Mutating an antibody Fv against a LuxR-type helix-turn-helix protein

Target, an HTH luxR-type domain-containing protein from an Acidobacteriota bacterium: MQALSQREYQVAQLVASGHSNRQIAERLVISEQTVKNHVQSIFRKLAISNRVELTIRFQRVKSGRRRTIDRNGRLKRT

Starting antibody Fv: VH: QVQLVESGPGRVKPSQTLSLTCTVSGDSISNPSYNWNWIRQPAGKELEWIGRIFAIELTNYNPSLKSRVTISVDRSKNEFSLTLNSVTAADTAVYFCGRGDLSGAVAYWGQGTLVTVSS VL: AIQMTQSPSTLSASVGDRVTITCRASQDIDNMLAWYQQKPGKAPKLLIYDASRLQSGVPTRFSGSGSGTEFTLTISSLQPDDFASYYCQQNFDEGTFGRGTKVEIK

The site centers on a target helix bearing Gln6, Arg7, Tyr9, Gln10 and Gln13. VH loops cover Gln6 and Tyr9 and reach another target helix at Phe58, Val61 and Lys62, while VL loops meet Gln6 and Arg7. Binder residues are marked VH or VL, and numbering is sequential along each chain. All structures and binding changes here come from computation, not laboratory measurement. The starting design is the first running best.

Trial 1. Would VL F92E be preferred over the running best for engaging the target? Prediction: no, the running best binds better. VL Phe92, in CDR-L3, lies against target Arg7, and their backbones share a hydrogen bond. The glutamate variant has no reliable pose, suggesting that an opposite charge cannot replace the ring's packing.

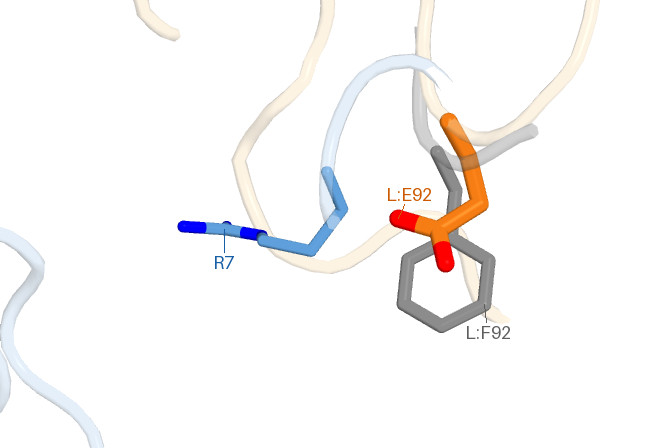
VL F92E beside target Arg7, with the old side chain gray, the new one orange and target residues blue. These views use one predicted model apiece and draw its polar contacts as dashes; the discussion ignores those that don't recur across predictions.

Trial 2. Will VH P32L let the binder engage the target more strongly? Prediction: no, about as strongly. Either residue at this CDR-H1 position contacts target Phe58 and hydrogen-bonds through its backbone to Tyr9. Leucine exchanges contact with target Lys62 for Val61, apparently an even trade, and proline stays.

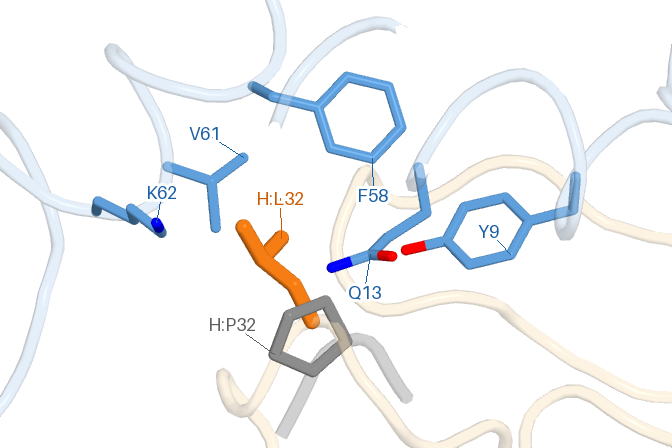
VH P32L with target Tyr9, Phe58, Val61 and Lys62.

Trial 3. With VH F54L and VH S103A, would the binder hold the target more firmly? Prediction: no, less firmly. VH Phe54, in CDR-H2, rests on target Gln6 and Tyr9, whereas VH Ser103 only grazes Gln6 and Gln10. The variant cannot be placed confidently. Losing the ring is a plausible cause, though neither mutation is isolated.

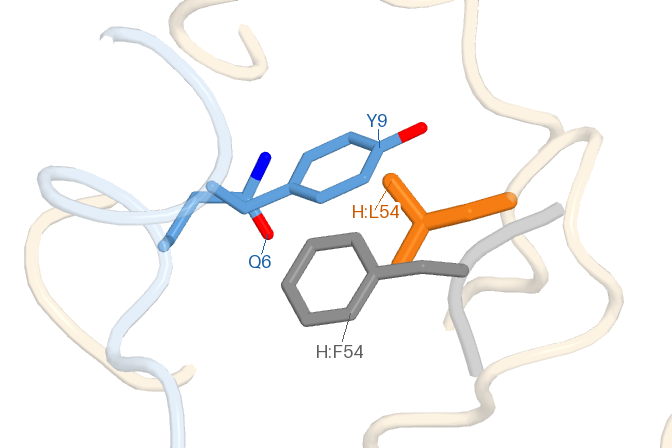
VH F54L with target Gln6 and Tyr9.

Trial 4. Claim: VH S33A with VH F54V makes a better binder than the running best. Agree or disagree? Prediction: disagree; it binds worse. VH Ser33 scarcely reaches target Gln13, and no dependable pose emerges after the mutations. Valine may be too short to cover target Gln6 and Tyr9 as VH Phe54 does.

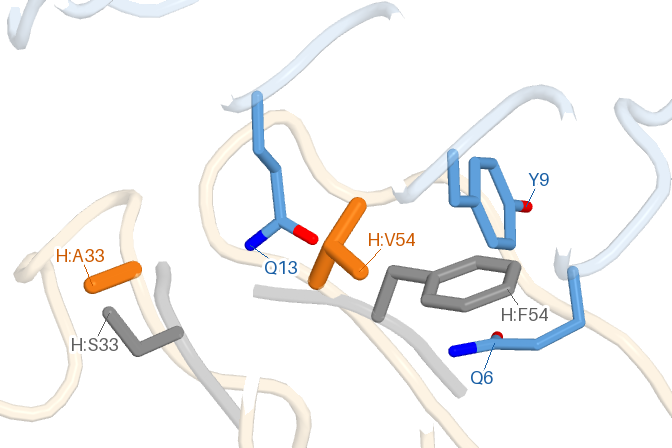
VH F54V and VH S33A with target Gln6, Tyr9 and Gln13.

Trial 5. Which way does affinity move with VH F54W? Prediction: downward. Tryptophan is still aromatic, yet phenylalanine's packing against target Gln6 and Tyr9 gives way to an uncertain pose. This suggests that the ring's size and shape matter too.

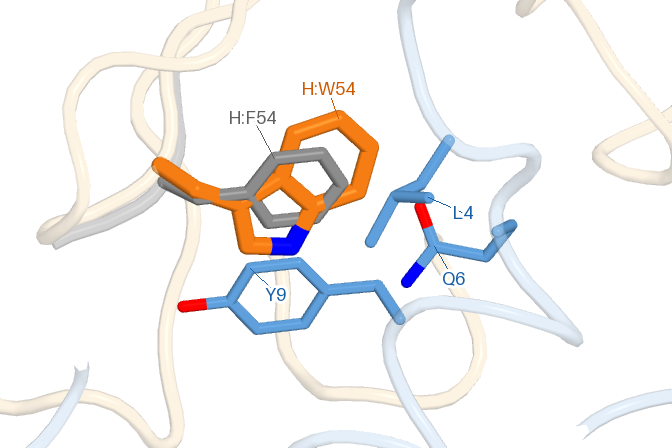
VH F54W with target Leu4, Gln6 and Tyr9.

Trial 6. Is VH G104D with VL R53E affinity-enhancing, affinity-reducing or neutral? Prediction: affinity-reducing. VH Gly104 lightly touches target Gln6, as VL Arg53 does target Arg27. The variant has no trustworthy pose, and such faint starting contacts do not explain the loss, although aspartate might crowd a space that glycine leaves open.

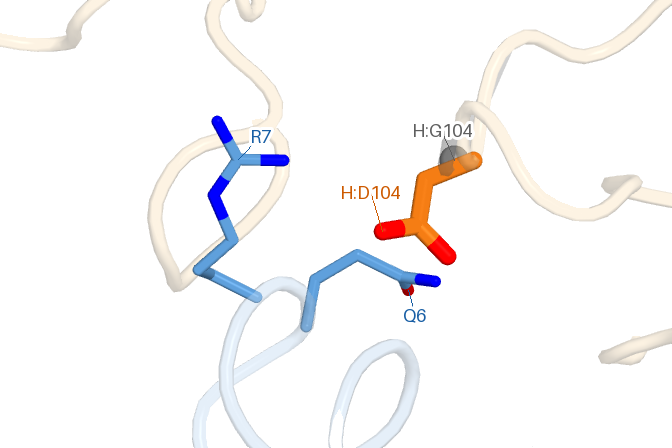
VH G104D, overlaid on the earlier design's pose, with target Gln6 and Arg7.

Trial 7. Would VL D30Q with VL D93P be preferred over the running best? Prediction: no, the running best binds better. VL Asp30 forms a salt bridge with target Arg7, and VL Asp93 bonds backbone to backbone with target Gln6. The new contacts are uncertain. Glutamine removes the charge and proline constrains the backbone, so either could be responsible.

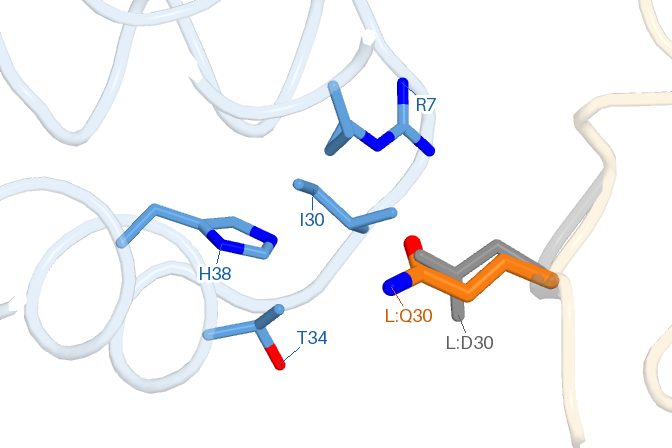
VL D30Q, overlaid on the earlier design's pose, with target Arg7, Ile30, Thr34 and His38.

Trial 8. Will VH P32Q and VH N35L let the binder engage more strongly? Prediction: no, less strongly. VH Pro32 sits against target Phe58 and Lys62, while VH Asn35 just brushes Gln6. The mutations make the first position polar and the second nonpolar, but without a reliable pose, the contacts cannot show which matters.

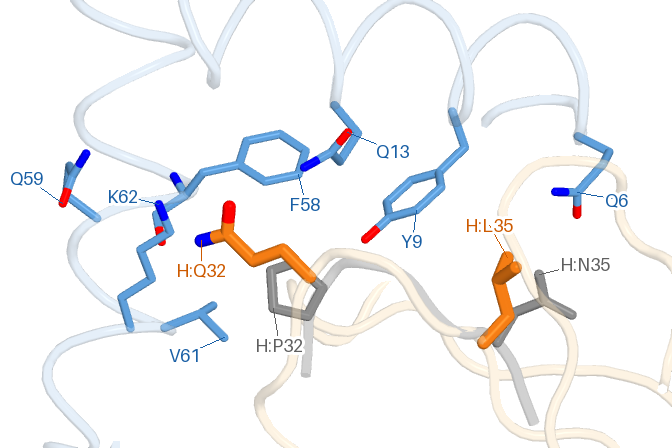
VH P32Q and VH N35L with target Gln6, Tyr9, Phe58 and Lys62.

Trial 9. With VH N35S and VL F92Y, would the binder hold on more firmly? Prediction: yes, more firmly. VL Tyr92 preserves the ring packing and backbone bond with target Arg7, and VH Ser35, like asparagine, hardly touches Gln6. Nearby, VL Asp93 trades its backbone bond to target Gln6 for packing against Ser5. These contacts do not clearly explain the gain, and both mutations enter the running best.

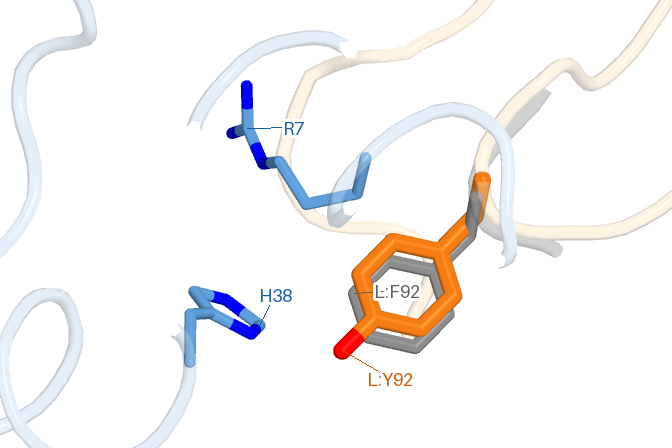
VL F92Y with target Arg7 and His38.

Trial 10. Claim: VL M32E improves on the running best. Agree or disagree? Prediction: disagree; it binds far worse. VL Met32, in CDR-L1, leans on target Arg7, while the glutamate variant lacks a convincing pose. Arginine offers a hydrocarbon stem as well as a charge, and methionine probably suits that surface better.

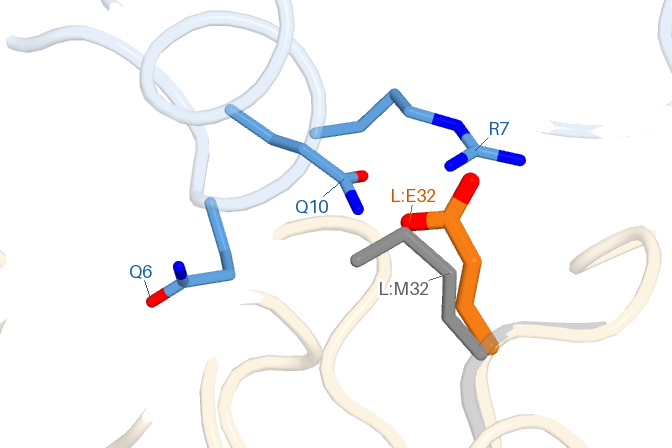
VL M32E, overlaid on the earlier design's pose, with target Gln6, Arg7 and Gln10.

Trial 11. Which way does affinity move with VH S103N and VL D30E? Prediction: upward. The longer VL Glu30 keeps the salt bridge to target Arg7, reaches Ile30 and hydrogen-bonds to His38. VL Asn31 gains a hydrogen bond to target Arg7, and VL Tyr92 now meets His38. VH Asn103, like serine, only skims target Gln6 and Gln10. The contacts point toward glutamate, but its effect is not isolated, and both mutations are carried forward.

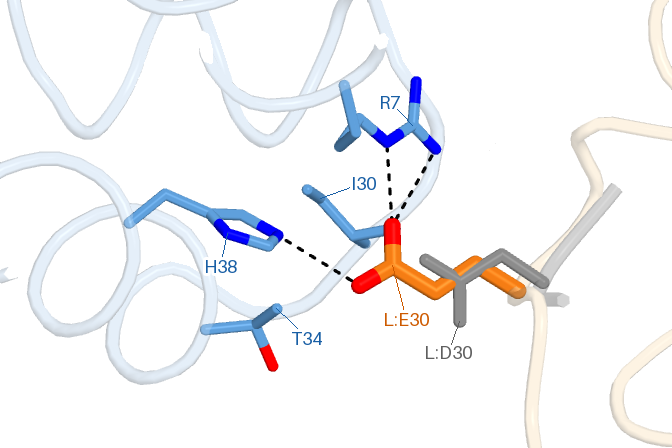
VL D30E with target Arg7, Ile30, Thr34 and His38.

Trial 12. Is VH S30T affinity-enhancing, affinity-reducing or neutral? Prediction: neutral. Serine grazes target Val61 and Lys62, and threonine grazes only Val61. An extra methyl group seems to matter little at this edge, so serine stays.

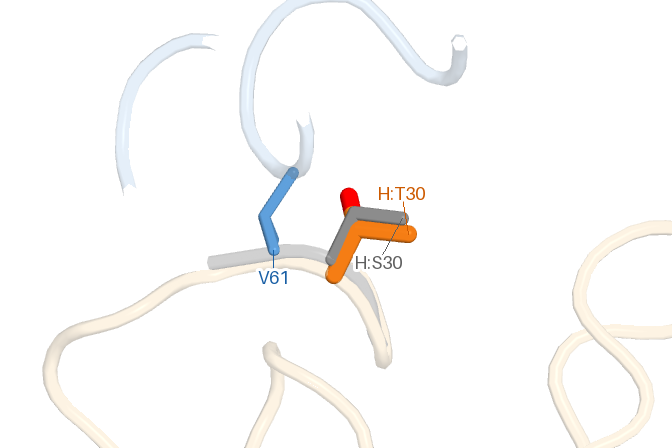
VH S30T with target Val61.

Trial 13. Would VH F54D with VH D101W be preferred over the running best? Prediction: no, the running best binds better. VH Asp54 still meets target Tyr9 but loses the ring's contact with Gln6. VH Trp101, despite its bulk, touches target Gln6 as faintly as aspartate does. Lost packing may contribute, though the effects cannot be separated.

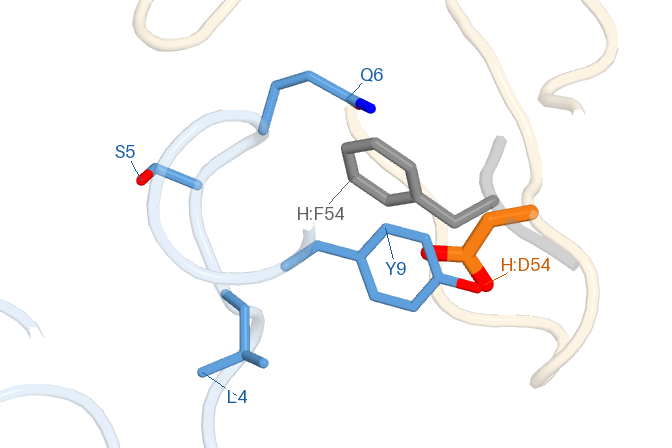
VH F54D with target Leu4, Ser5, Gln6 and Tyr9.

Trial 14. Will VH L58Q let the binder engage more strongly? Prediction: yes, more strongly. Leucine at this CDR-H2 position lies against target Leu4. Glutamine retains that contact, adds Ala3 and hydrogen-bonds to the Leu4 backbone. Its amide likely suits this target loop because it can pair with main-chain groups, which leucine's side chain cannot. The mutation joins the running best.

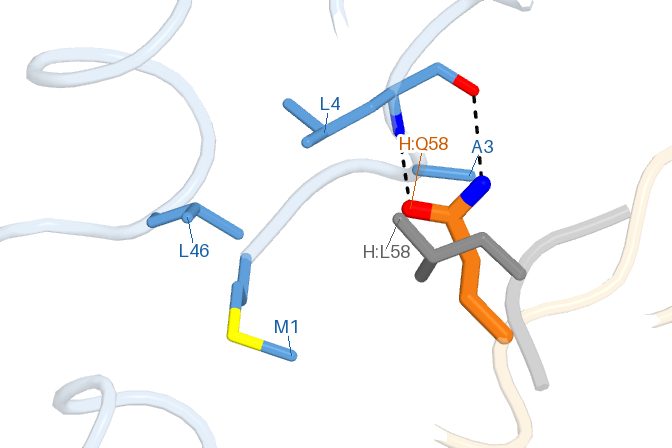
VH L58Q with target Met1, Ala3, Leu4 and Leu46.

Trial 15. With VH F54L and VL Y92V, would the binder hold on more firmly? Prediction: no, far less firmly. VH Leu54 keeps target Tyr9 but loses Gln6. VL Val92 gives up packing against target Arg7 and His38, and its backbone bond shifts from Arg7 to Gln6. VL Asp93 also leaves target Ser5. New contacts from VH Pro32 to target Gln13 and VL Met32 to target Gln6 apparently cannot make up for both rings.

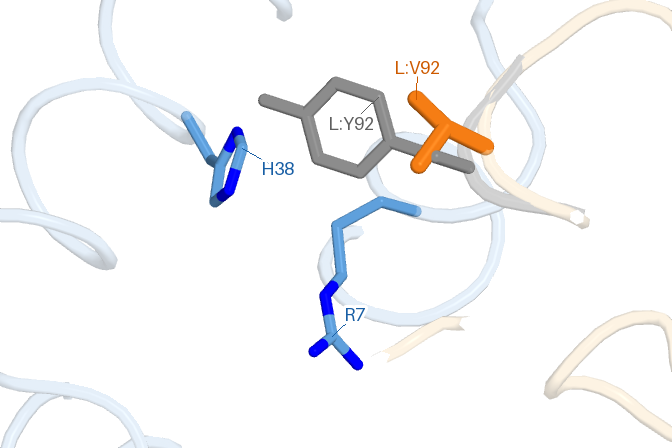
VL Y92V with target Arg7 and His38.

Trial 16. Claim: VH R52G with VH G104A makes a better binder. Agree or disagree? Prediction: disagree; it binds worse. VH Arg52 presses against target Gln6 and hydrogen-bonds to it, whereas glycine makes no lasting contact. VH Ala104 now packs against that glutamine, and the VH Leu102 backbone loses its bond to it. Either mutation could disturb how target Gln6 is held.

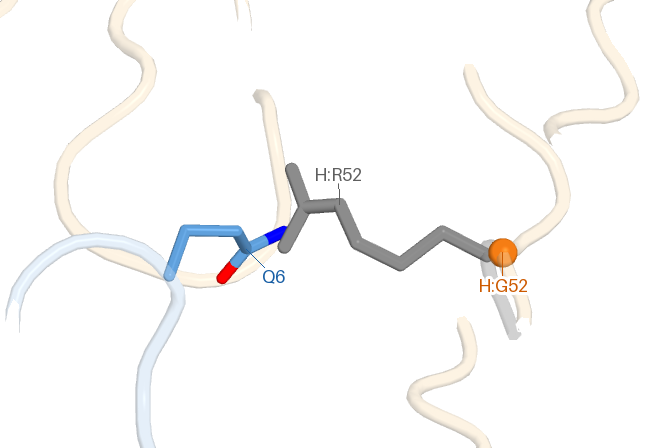
VH R52G with target Gln6.

Trial 17. Which way does affinity move with VH G104T? Prediction: sharply downward. Threonine at this CDR-H3 position presses on target Gln6, which glycine only brushes, and the VH Leu102 backbone bond moves from target Gln6 to Gln10. The added bulk probably displaces a useful hydrogen bond, a reading consistent with the alanine and aspartate variants.

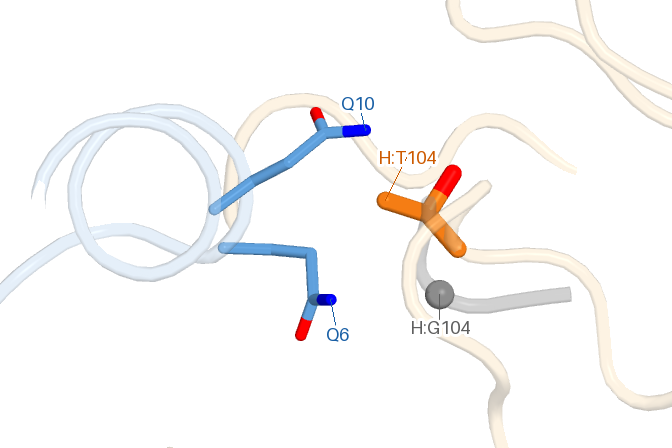
VH G104T with target Gln6 and Gln10.

The overall best design carries VH N35S, L58Q and S103N with VL D30E and F92Y. It is predicted to bind far better than the start, with a confidently modelled interface.

Final sequence: VH: QVQLVESGPGRVKPSQTLSLTCTVSGDSISNPSYSWNWIRQPAGKELEWIGRIFAIEQTNYNPSLKSRVTISVDRSKNEFSLTLNSVTAADTAVYFCGRGDLNGAVAYWGQGTLVTVSS VL: AIQMTQSPSTLSASVGDRVTITCRASQDIENMLAWYQQKPGKAPKLLIYDASRLQSGVPTRFSGSGSGTEFTLTISSLQPDDFASYYCQQNYDEGTFGRGTKVEIK

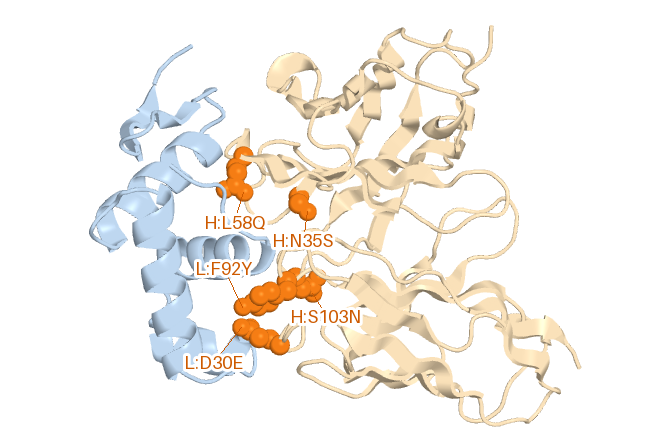
The whole final complex, with the target pale blue, the binder pale orange and side chains that differ from the start as orange spheres.

The predictions favor a binder that fits closely around target Gln6, Arg7 and Tyr9. Around Arg7, they favor an acid at VL 30, methionine at VL 32 and an aromatic ring at VL 92. VL Glu30 and Tyr92 also reach target His38, though each arrives alongside another mutation. Around target Gln6 and Tyr9, they favor phenylalanine at VH 54, a hydrogen-bonding arginine at VH 52 and glycine at VH 104, with VH Leu102 lying along the helix and bonding through its backbone. Beside target Leu4, they favor a glutamine at VH 58 that can bond to the loop's backbone.

They argue against putting glutamate at VL 32 or VL 92 merely because target Arg7 is near, against adding a side chain at VH 104, and against replacing VH Phe54, although only tryptophan is tested there alone.